Client: The site I'm looking at has a tryptophan on one of its helices, with a minibinder's aromatic side chains resting against it. The target is a bacterial MAE-28990/MAE-18760-like HEPN domain-containing protein.

Target sequence: MEELKRLEELTEMDEKHRLVGAICGAVPSLERMHDVLSKERLNGQVPEVIRNQFNVARNMALYTYYFYALAPEVNLKTYTLIEHALKLKTKPEKHMMLARLLRAALRNGWISDAGFRHIDNPSQDNEWCKAMLKSIPELRNSQAHGSSMLIGDCIDHISICADFINQLFPDDKSGQ

Starting binder, 64 residues: NKKIREFIRRGEEILRRYEKNLKATIAYLESGKIDYEIIFALNREWWEIVDALADLIIDIKKAQ

Backbone model:
Amino acid sequence: MEELKRLEELTEMDEKHRLVGAICGAVPSLERMHDVLSKERLNGQVPEVIRNQFNVARNMALYTYYFYALAPEVNLKTYTLIEHALKLKTKPEKHMMLARLLRAALRNGWISDAGFRHIDNPSQDNEWCKAMLKSIPELRNSQAHGSSMLIGDCIDHISICADFINQLFPDDKSGQ
Amino acid sequence: NKKIREFIRRGEEILRRYEKNLKATIAYLESGKIDYEIIFALNREWWEIVDALADLIIDIKKAQ
């Protein structure tokens, strides 16, 4: 049950992190969160508007340390950002639903299981990507915290978001 | 003691969800399959259970 935080609580770790940590075995450290998030970067080829909004999402993820209930909003931000990046990549003449944009990305070979760091044994059949495509519309409509087809907490959502978008806009390797 | 009965009810529901999700997780692991739709559903339910338990503990502390 969320209430407006008291003024003196604004700079303290959210109590829910201690309770969740007791269940799951790890309480977050702000320094560790910053270290992990600082390594989540988008390619220079990604449009500036997307790169700017990705940085907003990374900052929001840092602030979940102080406000646990912000985490679902970070997740939603990552889904919205994927949709925006897809629209910029596909440049559709008419509005396309997110599900169609996702299917187009897979069909065109812009994304694959091999492009996601969290997948240890990427399948040639892109089974993770196929499952993700079925799940994202439901997850976008859901306010549920912590669980998703993208797996894990909001920092995991940031990581998967980066992998998705970087596949849409790969870096130029011409200097090889 | 309505509050206490409601806390017990919430705890029992959380335990029921936990047992169901654990049995499903064990069955999935024993299948040897990789099915990401099942993995996503099991993981989502697990985190909803964790959140519900954390919220119950907070509500109990507030009722003291």

Consultant: That is the target's Trp128. Everything here, structures and binding effects alike, is computed and untested by experiment. The binder meets the target through its second helix. Binder Tyr36 and Phe40 lie on Trp128, while binder Trp47, Val50, Leu53, Ile57 and Ile58 cover a hydrophobic strip formed by target Leu19, Val20, Ile23 and Cys24. Each step makes replacements in the best binder so far, the reference.

Client: How does binding shift, if at all, with p.Val50Arg, p.Ile58Phe and p.Lys62Phe?

Consultant: It shifts sharply downward in the prediction, with no reliable bound structure. In the reference, binder Val50 nestles against target Val20, Ile23 and Cys24, Ile58 meets target Leu19, and Lys62 grazes target Met1. A long, charged arginine seems ill suited to that greasy strip, but the three replacements can't be separated.

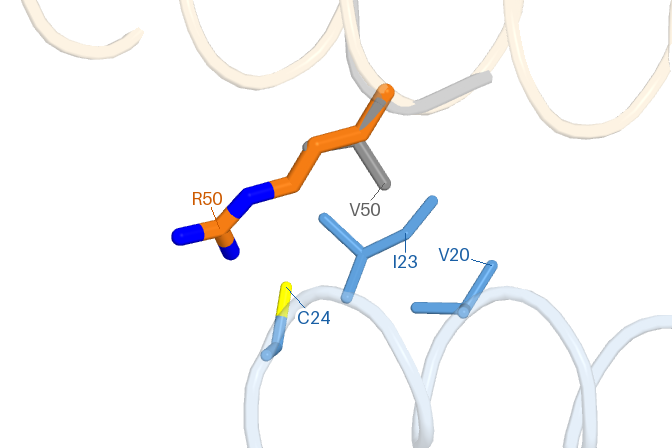
p.Val50Arg laid onto the reference pose near target Val20, Ile23 and Cys24, with the old side chain gray, the new one orange and target residues blue. In every panel, a dashed line is a polar contact in that particular model; a bond that most other predictions lack is treated as absent in the text.

Client: How would p.Ser31Thr change engagement with the target?

Consultant: It strengthens predicted engagement, and this becomes the reference. Position 31, in the binder's first helix, has no persistent target contact as either residue. Binder Glu37 gains packing against target Lys134, but any effect of the added methyl group is presumably indirect.

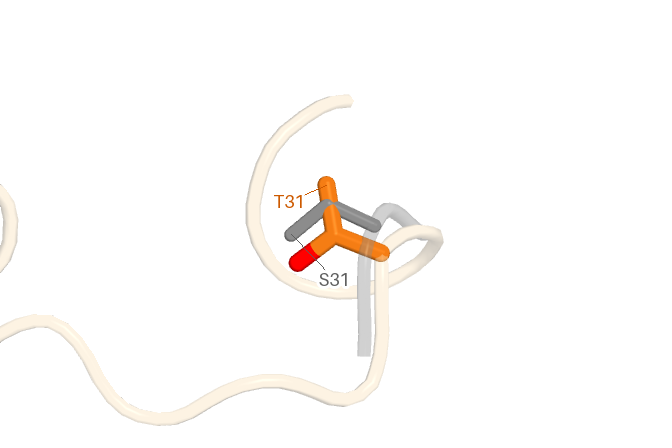
p.Ser31Thr, with no target residue close enough to draw.

Client: If p.Trp46Phe were made, would binding suffer?

Consultant: No, it is expected to hold steady, so the reference stays. Binder Trp46 leans on target Ile23, and the smaller phenylalanine leans on Cys24 instead. One hydrophobic contact appears to substitute for another.

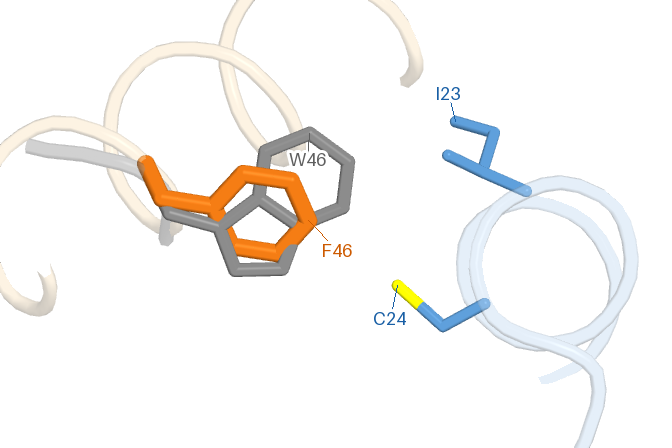
p.Trp46Phe beside target Ile23 and Cys24.

Client: Is p.Asn43Phe with p.Arg44Gly an upgrade?

Consultant: No, a predicted downgrade. Binder Phe43 settles against target Ile151, which asparagine only brushed, but Gly44 gives up most of arginine's contact with target Ser147. Binder Glu48 picks up target His145, while Trp47 loses target Cys24 and Asp51 loses its hydrogen bond to target Tyr68. Glycine may loosen the helix, though neither replacement is isolated.

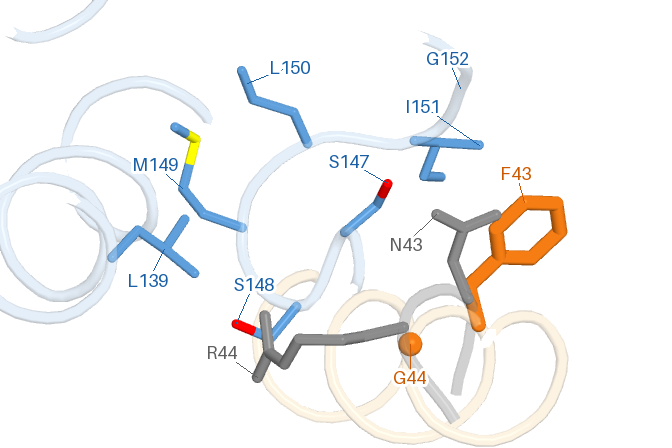
p.Arg44Gly and p.Asn43Phe near target Ser147, Ser148 and Ile151.

Client: Does p.Phe40Tyr reduce the binder's hold on the target?

Consultant: Yes, the modelled hold is reduced. Binder Phe40 fits among target Trp128, Ala131, Leu150 and Ile151. Tyrosine stays against Trp128 and hydrogen bonds to it, but loses the others, and binder Glu37 also leaves Ala131. The hydroxyl probably costs more in nonpolar packing than its bond repays.

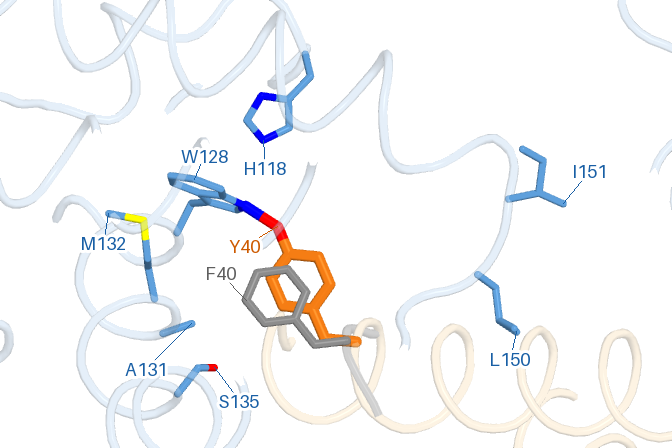
p.Phe40Tyr among target Trp128, Ala131, Leu150 and Ile151.

Client: Which way does binding shift with p.Tyr36Gln and p.Val50Arg?

Consultant: Far downward, by prediction, and the binder finds no convincing placement. Glutamine removes the ring that lay on target Glu127 and Trp128, while arginine again puts charge at the hydrophobic strip. Either could be responsible.

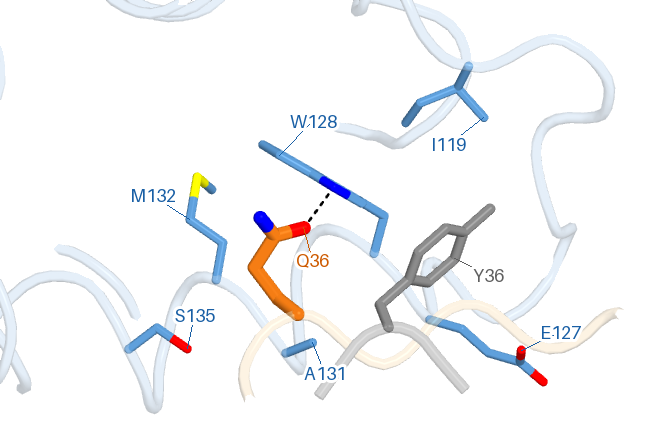
p.Tyr36Gln near target Glu127, Trp128 and Ala131.

Client: What would p.Leu53Ile do to engagement?

Consultant: It leaves computed engagement about unchanged and isn't kept. Both isomers rest on target Ile23, which apparently accepts either branching pattern. Binder Asp59 gains a hydrogen bond to the backbone of target Met1, without evident benefit.

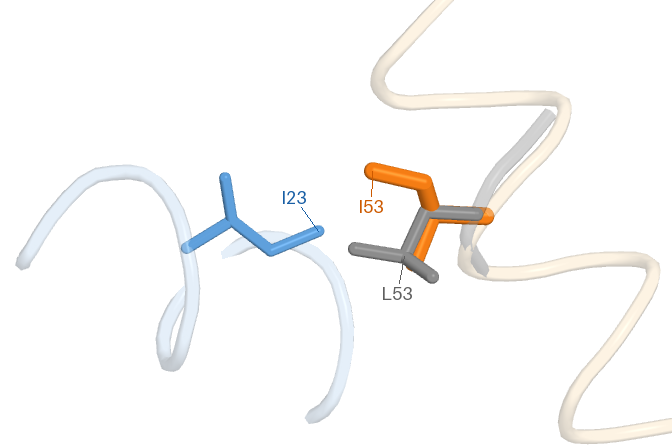
p.Leu53Ile beside target Ile23.

Client: Would binding suffer with p.Phe40Gln and p.Arg44Val?

Consultant: Yes, it is predicted to suffer badly, with no dependable complex. The binder loses both the ring filling the pocket by target Trp128 and the long side chain reaching target Ser147. Polar glutamine seems a poor filler for that pocket, but valine may contribute too.

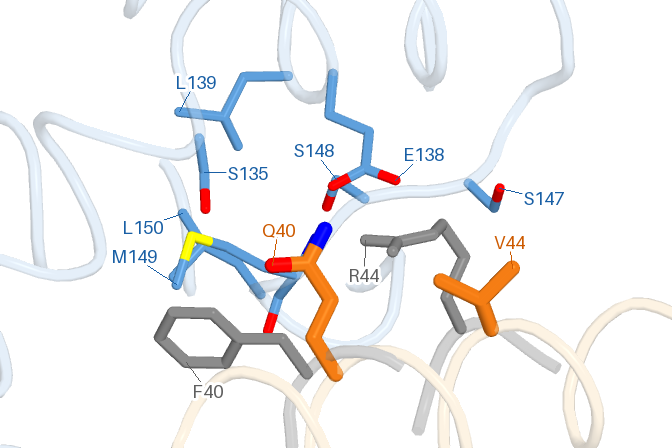
p.Phe40Gln and p.Arg44Val near target Ser135, Ser147 and Leu150.

Client: Are p.Glu37Gln, p.Arg44Phe and p.Asp59Ile together an upgrade?

Consultant: No, a large predicted downgrade, too uncertain in structure to read new contacts. Neutral Gln37 cannot keep the salt bridge to target Lys134, and Phe44 puts a rigid ring where flexible arginine met target Ser147. Binder Asp59 had only skimmed target Met1. The cause remains unresolved.

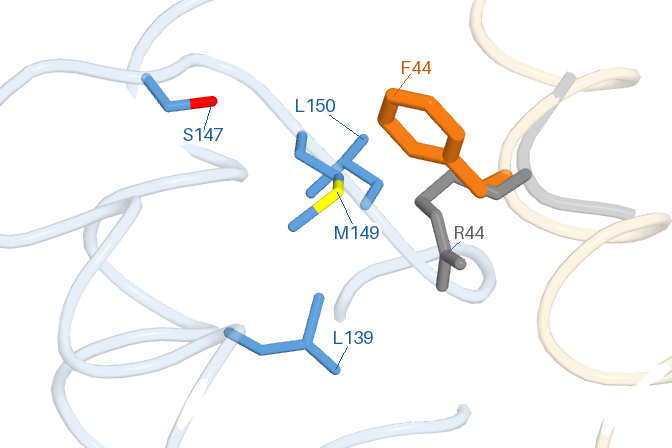
p.Arg44Phe near target Leu139, Ser147, Met149 and Leu150.

Client: Do p.Asp51Glu and p.Lys62Pro reduce the hold?

Consultant: Yes, the predicted hold is greatly reduced, and no trustworthy pose emerges. Binder Asp51 forms a salt bridge with target Lys16 and a hydrogen bond with Tyr68. Glutamate keeps the charge but reaches farther. Binder Lys62 hardly meets the target, yet proline could disrupt the end of the helix.

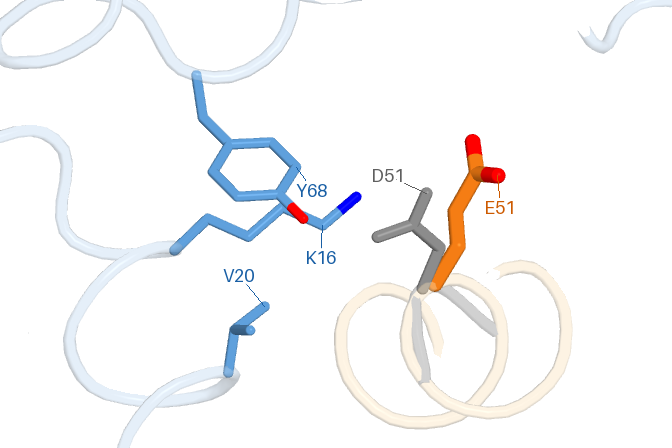
p.Asp51Glu laid onto the reference pose near target Lys16, Val20 and Tyr68.

Client: How does binding shift with p.Arg44Asn, p.Asp51Phe and p.Lys62Gln?

Consultant: The prediction shifts steeply downward, again without a credible complex. Phe51 can offer neither a salt bridge to target Lys16 nor a hydrogen bond to Tyr68, and Asn44 has less reach than arginine. Both are plausible costs, and Gln62 can't be excluded.

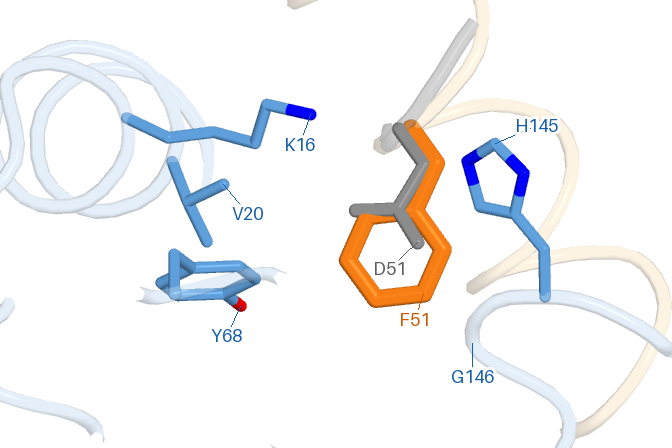
p.Asp51Phe near target Lys16, Val20 and Tyr68.

Client: How would p.Asn43Leu with p.Asp51Glu change engagement?

Consultant: It strengthens modelled engagement, and both carry forward into the reference. Binder Leu43 makes firm contact with target Ile151. Glu51 loses the salt bridge but lies against target Lys16 and Tyr68, keeping the hydrogen bond to Tyr68. Extra packing at either position could explain the gain. Glutamate is tolerated here, which casts suspicion on the earlier proline.

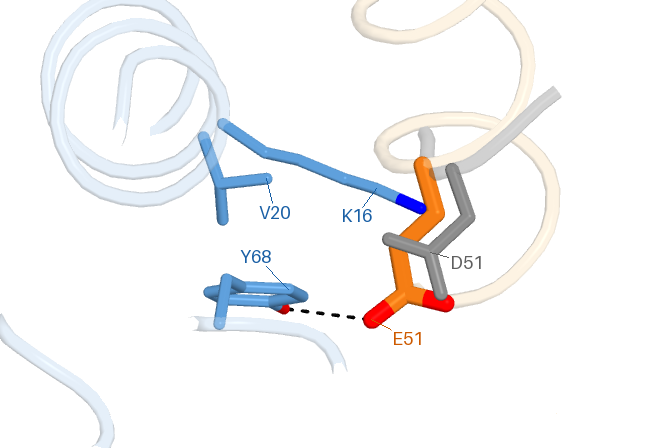
p.Asp51Glu beside target Lys16, Val20 and Tyr68.

Client: If p.Glu51Leu were made, would binding suffer?

Consultant: Yes, severely, in the prediction. Leucine still touches target Lys16 and Tyr68 but cannot hydrogen bond. Binder Asp59 gains a bond to the backbone of target Met1, and binder Lys61 is no longer near the like-charged target Arg18, yet neither compensates. Position 51 seems to need a polar group.

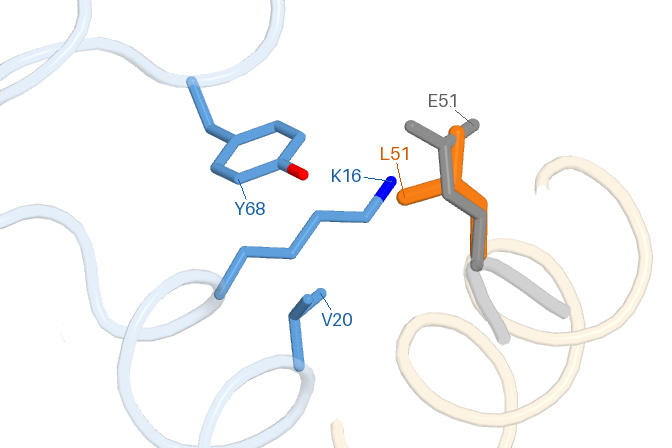
p.Glu51Leu beside target Lys16, Val20 and Tyr68.

Client: Is p.Glu51Asn an upgrade?

Consultant: No, more of a predicted sidegrade, so Glu51 stays. The shorter asparagine loses target Tyr68 but hydrogen bonds to Lys16 and rests against it. That suggests the negative charge is dispensable, and either partner can serve for a hydrogen bond.

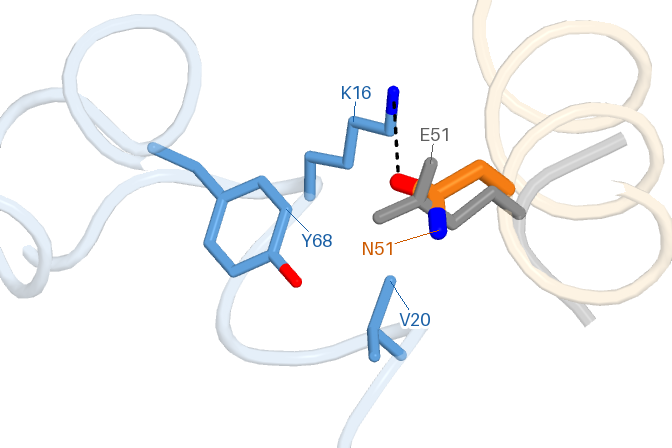
p.Glu51Asn beside target Lys16, Val20 and Tyr68.

Client: Do p.Tyr36Phe and p.Arg44Asn loosen the hold?

Consultant: Yes, the computed hold is much looser. Binder Phe36 keeps target Glu127 and Trp128 and adds Ala131. In the current reference, binder Arg44 lies along target Met149 and hydrogen bonds to its backbone, whereas asparagine scarcely reaches it. That loss may matter, as may the missing tyrosine hydroxyl.

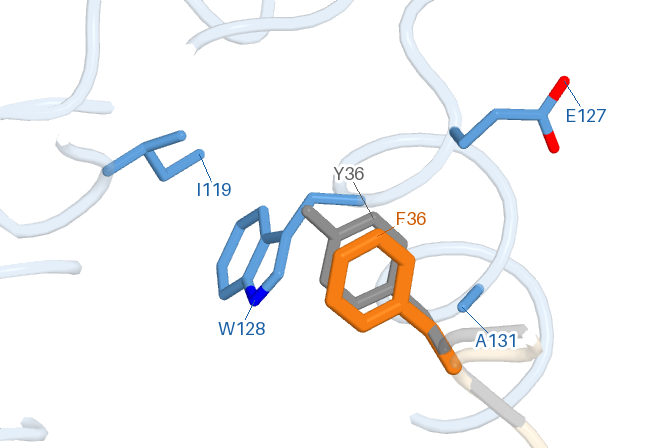
p.Tyr36Phe near target Glu127, Trp128 and Ala131.

Client: How does binding shift with p.Tyr36Leu alone?

Consultant: It is predicted to shift a long way downward. Binder Leu36 retains target Glu127 and Trp128 and adds Ala131, though binder Leu43 loses target Ile151. The contacts don't fully explain such a drop. Tyrosine's broad ring and polar tip may suit this partly charged surface better.

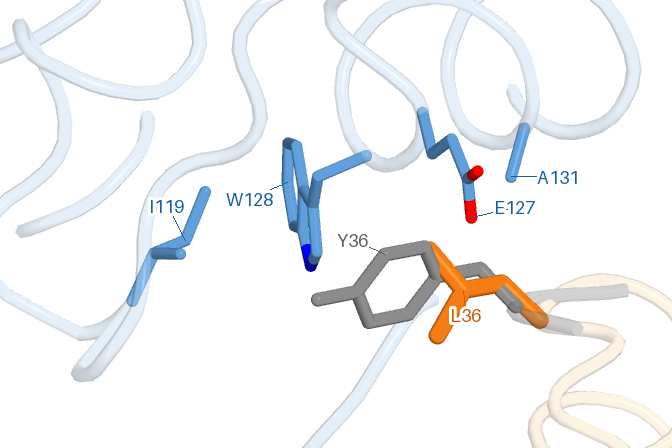
p.Tyr36Leu near target Glu127, Trp128 and Ala131.

Client: What would p.Ala27Lys, p.Leu43Asn and p.Glu51His do to engagement?

Consultant: They strengthen predicted engagement and give a new reference. Binder His51 keeps the packing against target Lys16 and Tyr68 and the hydrogen bond to Tyr68, consistent with a polar ring suiting that spot. Lys27, in the first helix, has no lasting target contact, and Asn43 only brushes target Ile151. Binder Trp47 gains target Gly152, while Arg44 loses its backbone bond to target Met149. No single replacement can take the credit.

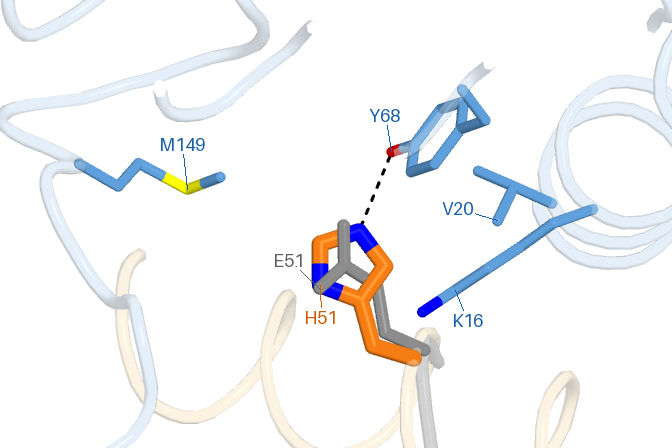
p.Glu51His near target Lys16, Val20, Tyr68 and Met149.

Client: Would binding suffer with p.Phe40Glu?

Consultant: Yes, it is expected to suffer heavily. Binder Phe40 sits against target Trp128, Ala131 and Leu150, while glutamate keeps only a glancing contact with Trp128. Binder Tyr36 picks up target Ile119, which doesn't make up for it. A carboxylate probably pays too much to shed its water in this nonpolar pocket.

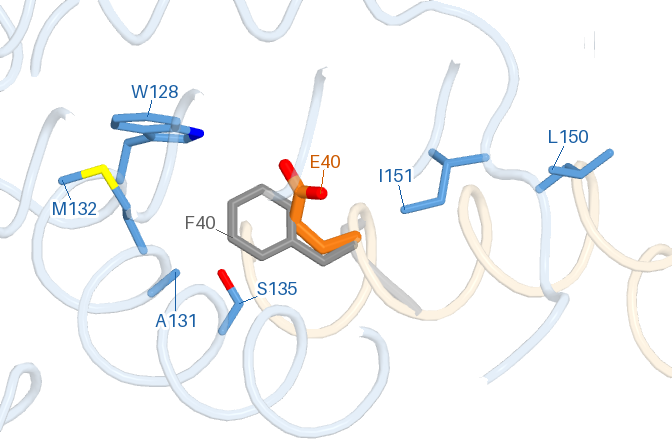
p.Phe40Glu near target Trp128, Ala131 and Leu150.

Client: Which design comes out best overall?

Consultant: The last reference, carrying p.Ala27Lys, p.Ser31Thr and p.Asp51His relative to the start, with position 43 back to asparagine. It is predicted to bind far better than the starting binder, through a confidently modelled interface.

Final binder: NKKIREFIRRGEEILRRYEKNLKATIKYLETGKIDYEIIFALNREWWEIVHALADLIIDIKKAQ

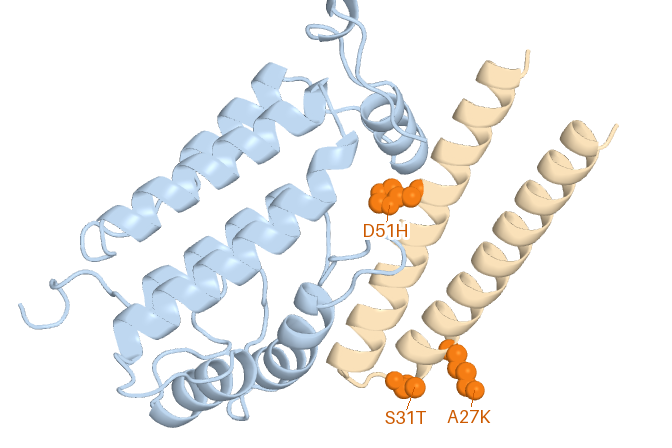
The final complex, with the target pale blue, the binder pale orange and side chains that differ from the start as orange spheres.

Client: So what does this target want from a binder?

Consultant: Around target Trp128, the predictions favor phenylalanine at binder position 40 and tyrosine at 36. At binder position 51, they favor a side chain that can hydrogen bond to target Tyr68 or Lys16, such as histidine, glutamate or asparagine.

Along the hydrophobic strip, the best model keeps binder Trp47, Val50, Leu53, Ile57 and Ile58, and earlier steps tolerate phenylalanine at 46 and isoleucine at 53. Salt bridges line the interface, from binder Glu37, Asp55 and Lys61 to target Lys134, Lys16 and Glu15 respectively, though none is probed alone. Binder Thr31 appears to help without direct contact.

The predictions disfavor a hydroxyl or negative charge at 40, and leucine at 36 or 51. Arginine at 50, proline at 62 and the replacements of Arg44 also accompany weaker predicted binding, but only in combinations, so those warnings are less certain.